Interviewer: The target is a response regulator, or possibly one domain of it, with this sequence: MKVLLVDDEIEFVTTLSNRLGMRGIKTDVAYDGEQALERVKKDEPDVIVLDLKMPGLYGMEVLRRLSKTNPKIQVVILTGHGTDSDEEEAKRLKAFGYLRKPTDIETLADRIRGAYQYKMEQIMTAATFAEAGEFDTAKEFAKGAESPKTVGELFKGEDKEGKK

The starting binder is a nanobody, numbered sequentially rather than by an antibody scheme: DVQLVESGGGLVQPGGSLRLSCAASGDTISSYEMGWYRQAPGKQRELVATITSSGIPYYADSVKGRFTISRDNAKNTVYLQMNSLRPEDTAVYYCNALGPLGSDGGPGYWGQGTLVTVSS

Where do they meet?

Designer: Every structure and outcome here is computed, and none is measured. The site includes a helical stretch of the target from E11 to R23, the K101 to D104 loop, and helical I105, E106 and L108. The binder's E33, in CDR1, forms salt bridges with R19 and R23. Framework L47 and CDR2's Y58 flank the target's M22, while CDR3 contributes L98, L101 and P107. Each round is compared with the template, meaning the best design so far.

Interviewer: What comes of T50→I, in the binder's CDR2?

Designer: Predicted affinity increases. Threonine only grazes the target's M22, whereas isoleucine rests against it. Trading a hydroxyl for more hydrocarbon probably gives that greasy methionine a better partner. I50 enters the template.

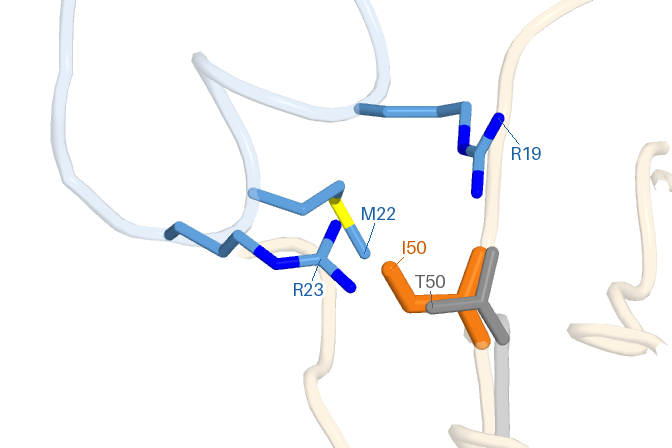
T50→I beside the target's R19, M22 and R23, with the old side chain in gray, the new one in orange and target residues in blue. These views use one predicted model apiece and draw its polar contacts as dashes; the text goes by what most predictions agree on, which may be fewer bonds.

Interviewer: And P100→L, in CDR3?

Designer: Predicted binding is stronger, and L100 is carried forward. Proline makes only glancing contact with the target's P102 and T103. Leucine lies against both and reaches D104, so its longer side chain seems to cover that loop better.

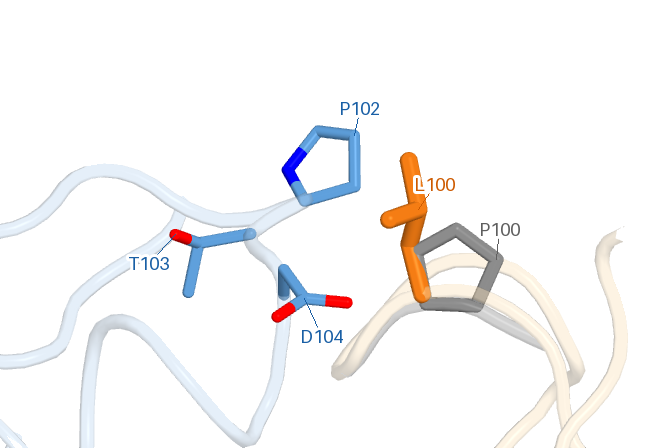
P100→L with the target's P102, T103 and D104.

Interviewer: What about its neighbor in the binder, L101→A?

Designer: That design is less likely to bind, by the model. Leucine nestles among the target's F12, L16, T103, D104, I105 and L108, and forms a backbone-to-backbone hydrogen bond with T103. Alanine keeps none of this and merely brushes P102. The binder shifts, its L100 leaves P102, and new contacts from E33 and Y37 do not compensate. I infer that leucine anchors CDR3 in a largely hydrophobic pocket, which a methyl group cannot fill.

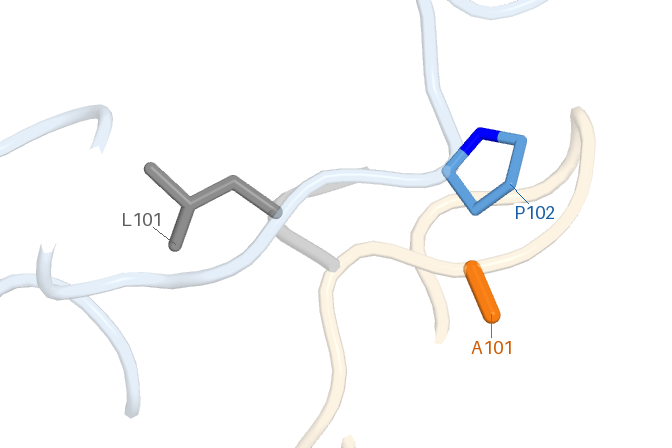
L101→A near the target's P102, with the old binder laid onto the new pose.

Interviewer: How does the binder fare with L100→Q?

Designer: Predicted affinity is about the same, so the template keeps leucine. Glutamine holds on to the target's P102 and T103 but not D104. Apparently a neutral polar side chain of similar size can serve here, and the D104 contact is dispensable.

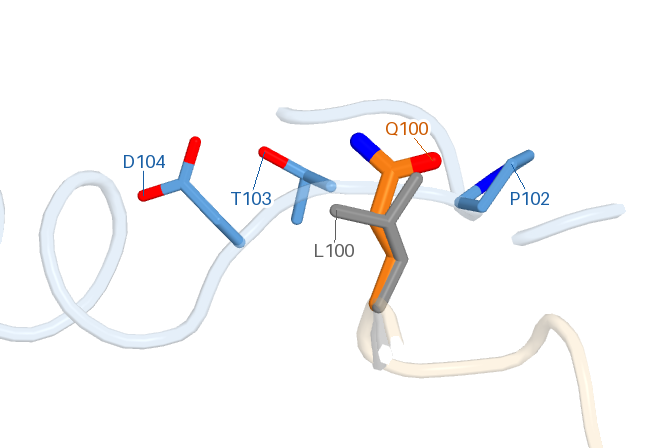
L100→Q with the target's P102, T103 and D104.

Interviewer: What does G99→V do in CDR3?

Designer: It makes predicted binding weaker. Glycine lightly touches the target's R19, while valine has no consistent partner. The binder's L47, I50 and N96 pick up contacts with R19 instead. The contacts don't explain the decline well, though the loop may need a backbone shape that glycine adopts more easily than branched valine.

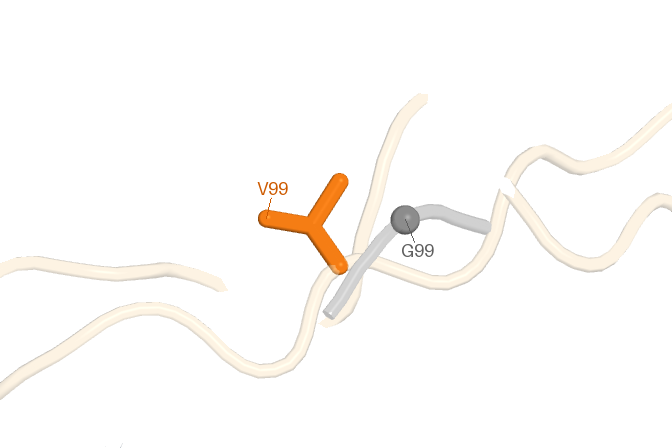
G99→V, with no target residue close enough to be drawn.

Interviewer: Back in CDR2, what happens with I50→G?

Designer: Predicted affinity decreases. Without a side chain, position 50 loses the target's M22, and the binder's Y58 also lets go of R23. Binder E33 is no longer close to the like-charged E106, but any relief is not enough. With both threonine and glycine behind isoleucine, nonpolar bulk against M22 looks valuable.

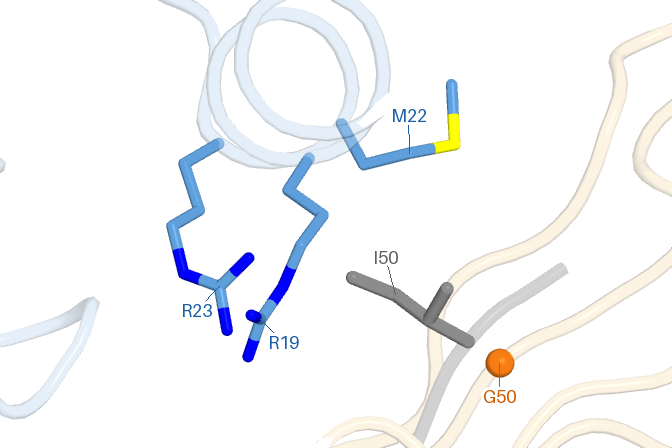
I50→G with the target's R19, M22 and R23.

Interviewer: And Y58→Q, also in CDR2?

Designer: The model makes this one less likely to bind. Tyrosine spans the target's M22 and R23, and glutamine retains only M22. An aromatic ring offers a broad surface for an arginine to lie along, which the smaller amide probably cannot match.

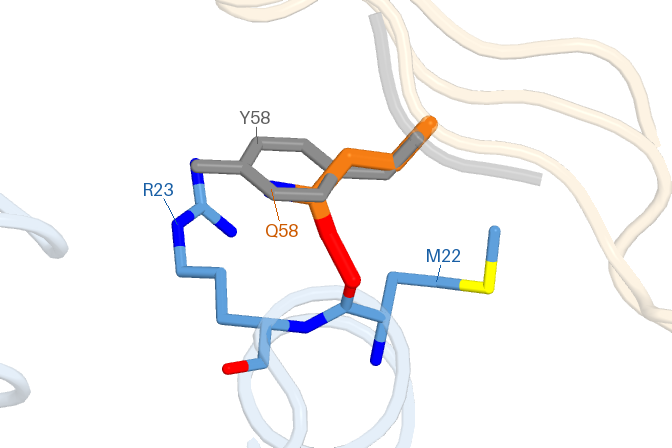
Y58→Q with the target's M22 and R23.

Interviewer: What is the result of L101→D in CDR3?

Designer: Predicted binding weakens. The pocket contacts and the backbone bond to the target's T103 disappear, leaving aspartate just skimming its K101 and P102. The binder repositions, with Y37, L47 and I50 meeting the target's R19 and L100 coming off P102. Burying a charge among hydrophobic residues is costly, which may be why aspartate stays outside.

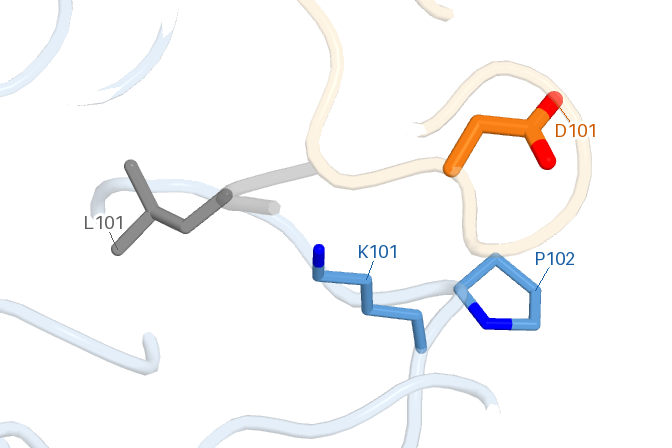
L101→D near the target's K101 and P102, with the old binder laid onto the new pose.

Interviewer: How about the binder's L100→E?

Designer: Here predicted affinity decreases. Glutamate touches the target's P102 and T103 and loses D104, just as glutamine does, so the contacts alone don't separate them. Charge plausibly does, since a carboxylate near the acidic D104 would be unwelcome where an amide is tolerated.

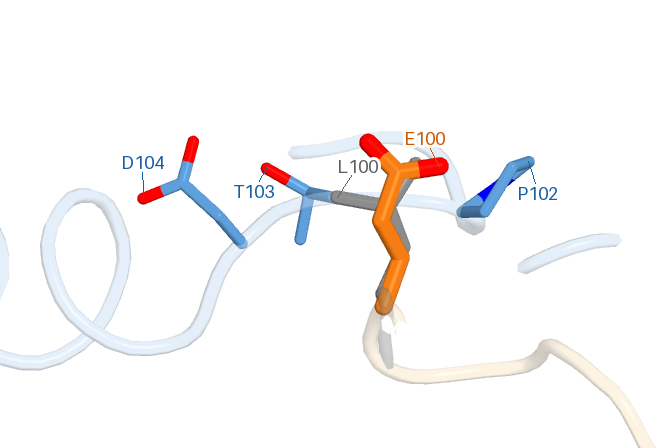
L100→E with the target's P102, T103 and D104.

Interviewer: What follows from Y58→S in CDR2?

Designer: Weaker predicted binding. Serine still meets the target's M22 but falls short of R23, and a new backbone hydrogen bond from the binder's G99 to R19 does not make up for it. As with glutamine, touching M22 alone seems insufficient.

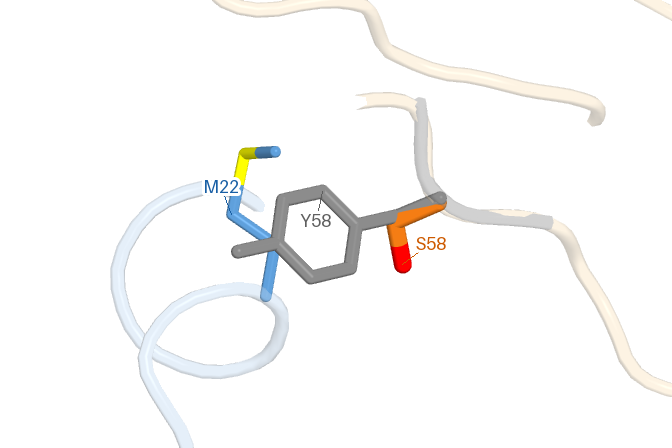
Y58→S beside the target's M22, with the old binder laid onto the new pose.

Interviewer: And L100→W in CDR3?

Designer: By the model, it is less likely to bind. Despite its size, tryptophan contacts only the target's P102 and T103, dropping D104. Glutamine does the same without penalty, so that loss is a poor explanation. Perhaps the large, rigid ring fits this loop less comfortably than a flexible, medium-sized chain.

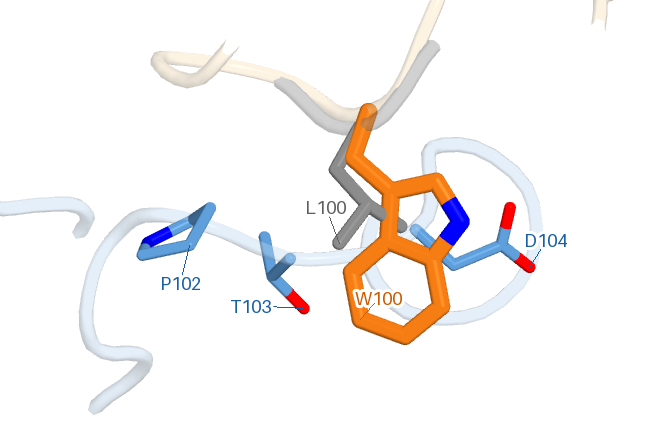
L100→W with the target's P102, T103 and D104.

Interviewer: What does the binder's L101→W give?

Designer: Predicted affinity decreases sharply. Tryptophan keeps the backbone bond to the target's T103 and still meets F12, L16 and I105. It gains T15, but loses L108 and the snug contact with T103 and D104. Elsewhere, the binder's I50 and N96 engage R19. The ring seems too large to seat as leucine does, suggesting that the pocket selects for shape as well as hydrophobicity.

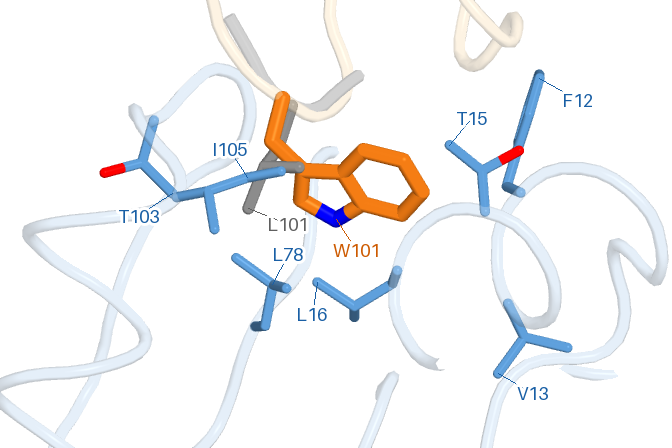
L101→W among the target's F12, V13, T15, L16, L78, T103 and I105.

Interviewer: What happens with T52→N, in CDR2?

Designer: Predicted binding is stronger. Threonine sits at the fringe of the target's R23 and E106, whereas asparagine forms a hydrogen bond with E106. Its amide reaches a little farther and can donate to the carboxylate, which likely accounts for the gain. N52 joins I50 and L100 in the template.

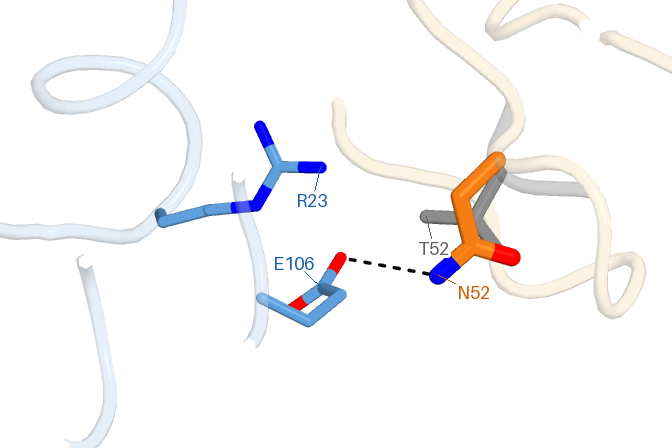
T52→N with the target's R23 and E106.

Interviewer: And N52→F at that same position?

Designer: The design becomes less likely to bind, by the model. Phenylalanine cannot make the hydrogen bond to the target's E106 and leans on M22 instead. The binder's L47 loses N18 and its Y58 loses R23, although G99 gains a backbone bond to R19. The ring may crowd its neighbors, and this position appears better used for a polar bond.

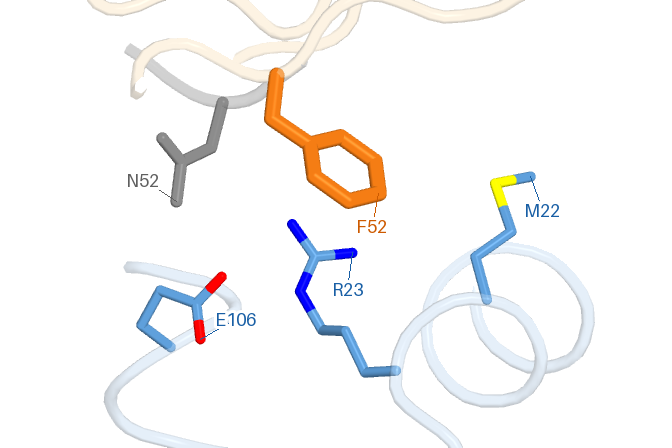
N52→F with the target's M22, R23 and E106.

Interviewer: What about Y58→R in CDR2?

Designer: Predicted affinity is essentially unchanged, and tyrosine stays. Arginine reaches both the target's M22 and R23, despite bringing a positive charge close to R23. The binder's E33 and L47 also add contacts with R19, which may offset some repulsion. The two residues that touch R23 hold up and the two that miss it do not, so reach may matter more here than aromaticity.

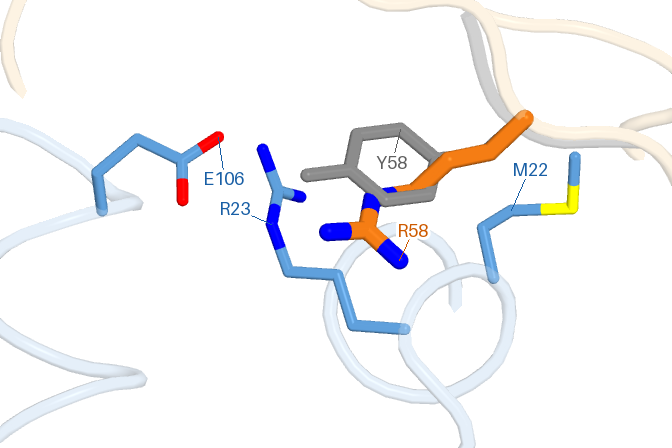
Y58→R with the target's M22, R23 and E106.

Interviewer: Which design is best overall?

Designer: The one carrying T50→I + P100→L + T52→N. Its predicted binding is much stronger than that of the starting nanobody, though the modelled interface is only moderately confident. Its sequence is: DVQLVESGGGLVQPGGSLRLSCAASGDTISSYEMGWYRQAPGKQRELVAIINSSGIPYYADSVKGRFTISRDNAKNTVYLQMNSLRPEDTAVYYCNALGLLGSDGGPGYWGQGTLVTVSS

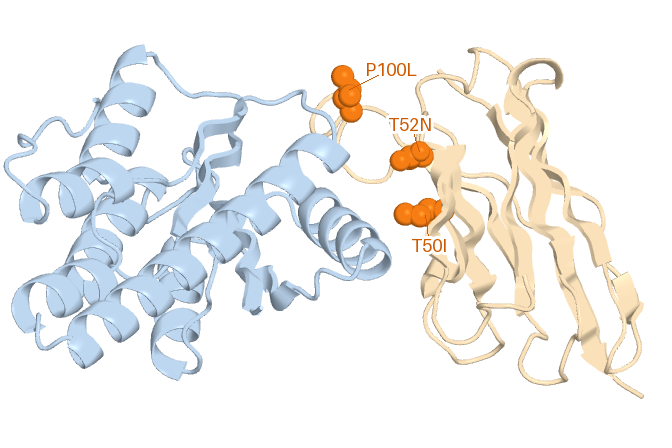
The final complex, with the target in pale blue, the binder in pale orange and side chains that differ from the start as orange spheres.

Interviewer: So what does this target want from a binder?

Designer: In CDR3, the predictions favor leucine at 101, seated among the target's F12, L16, I105 and L108, with its backbone bonded to T103. Beside it they favor a medium-sized, uncharged residue at 100, leucine or glutamine, against the target's P102 and T103, and glycine over valine at 99.

In CDR2, they favor hydrophobic isoleucine at 50 against the target's M22, a hydrogen-bond donor such as asparagine at 52 for E106, and a side chain at 58 that spans M22 and R23, either tyrosine or arginine. The binder's E33, L47 and L98 complete the interface along the helix carrying R19, but no round tests their replacement.

The predictions disfavor tiny, acidic or oversized residues at 101, proline, glutamate or tryptophan at 100, phenylalanine at 52, and side chains at 50 or 58 too small to reach their partners.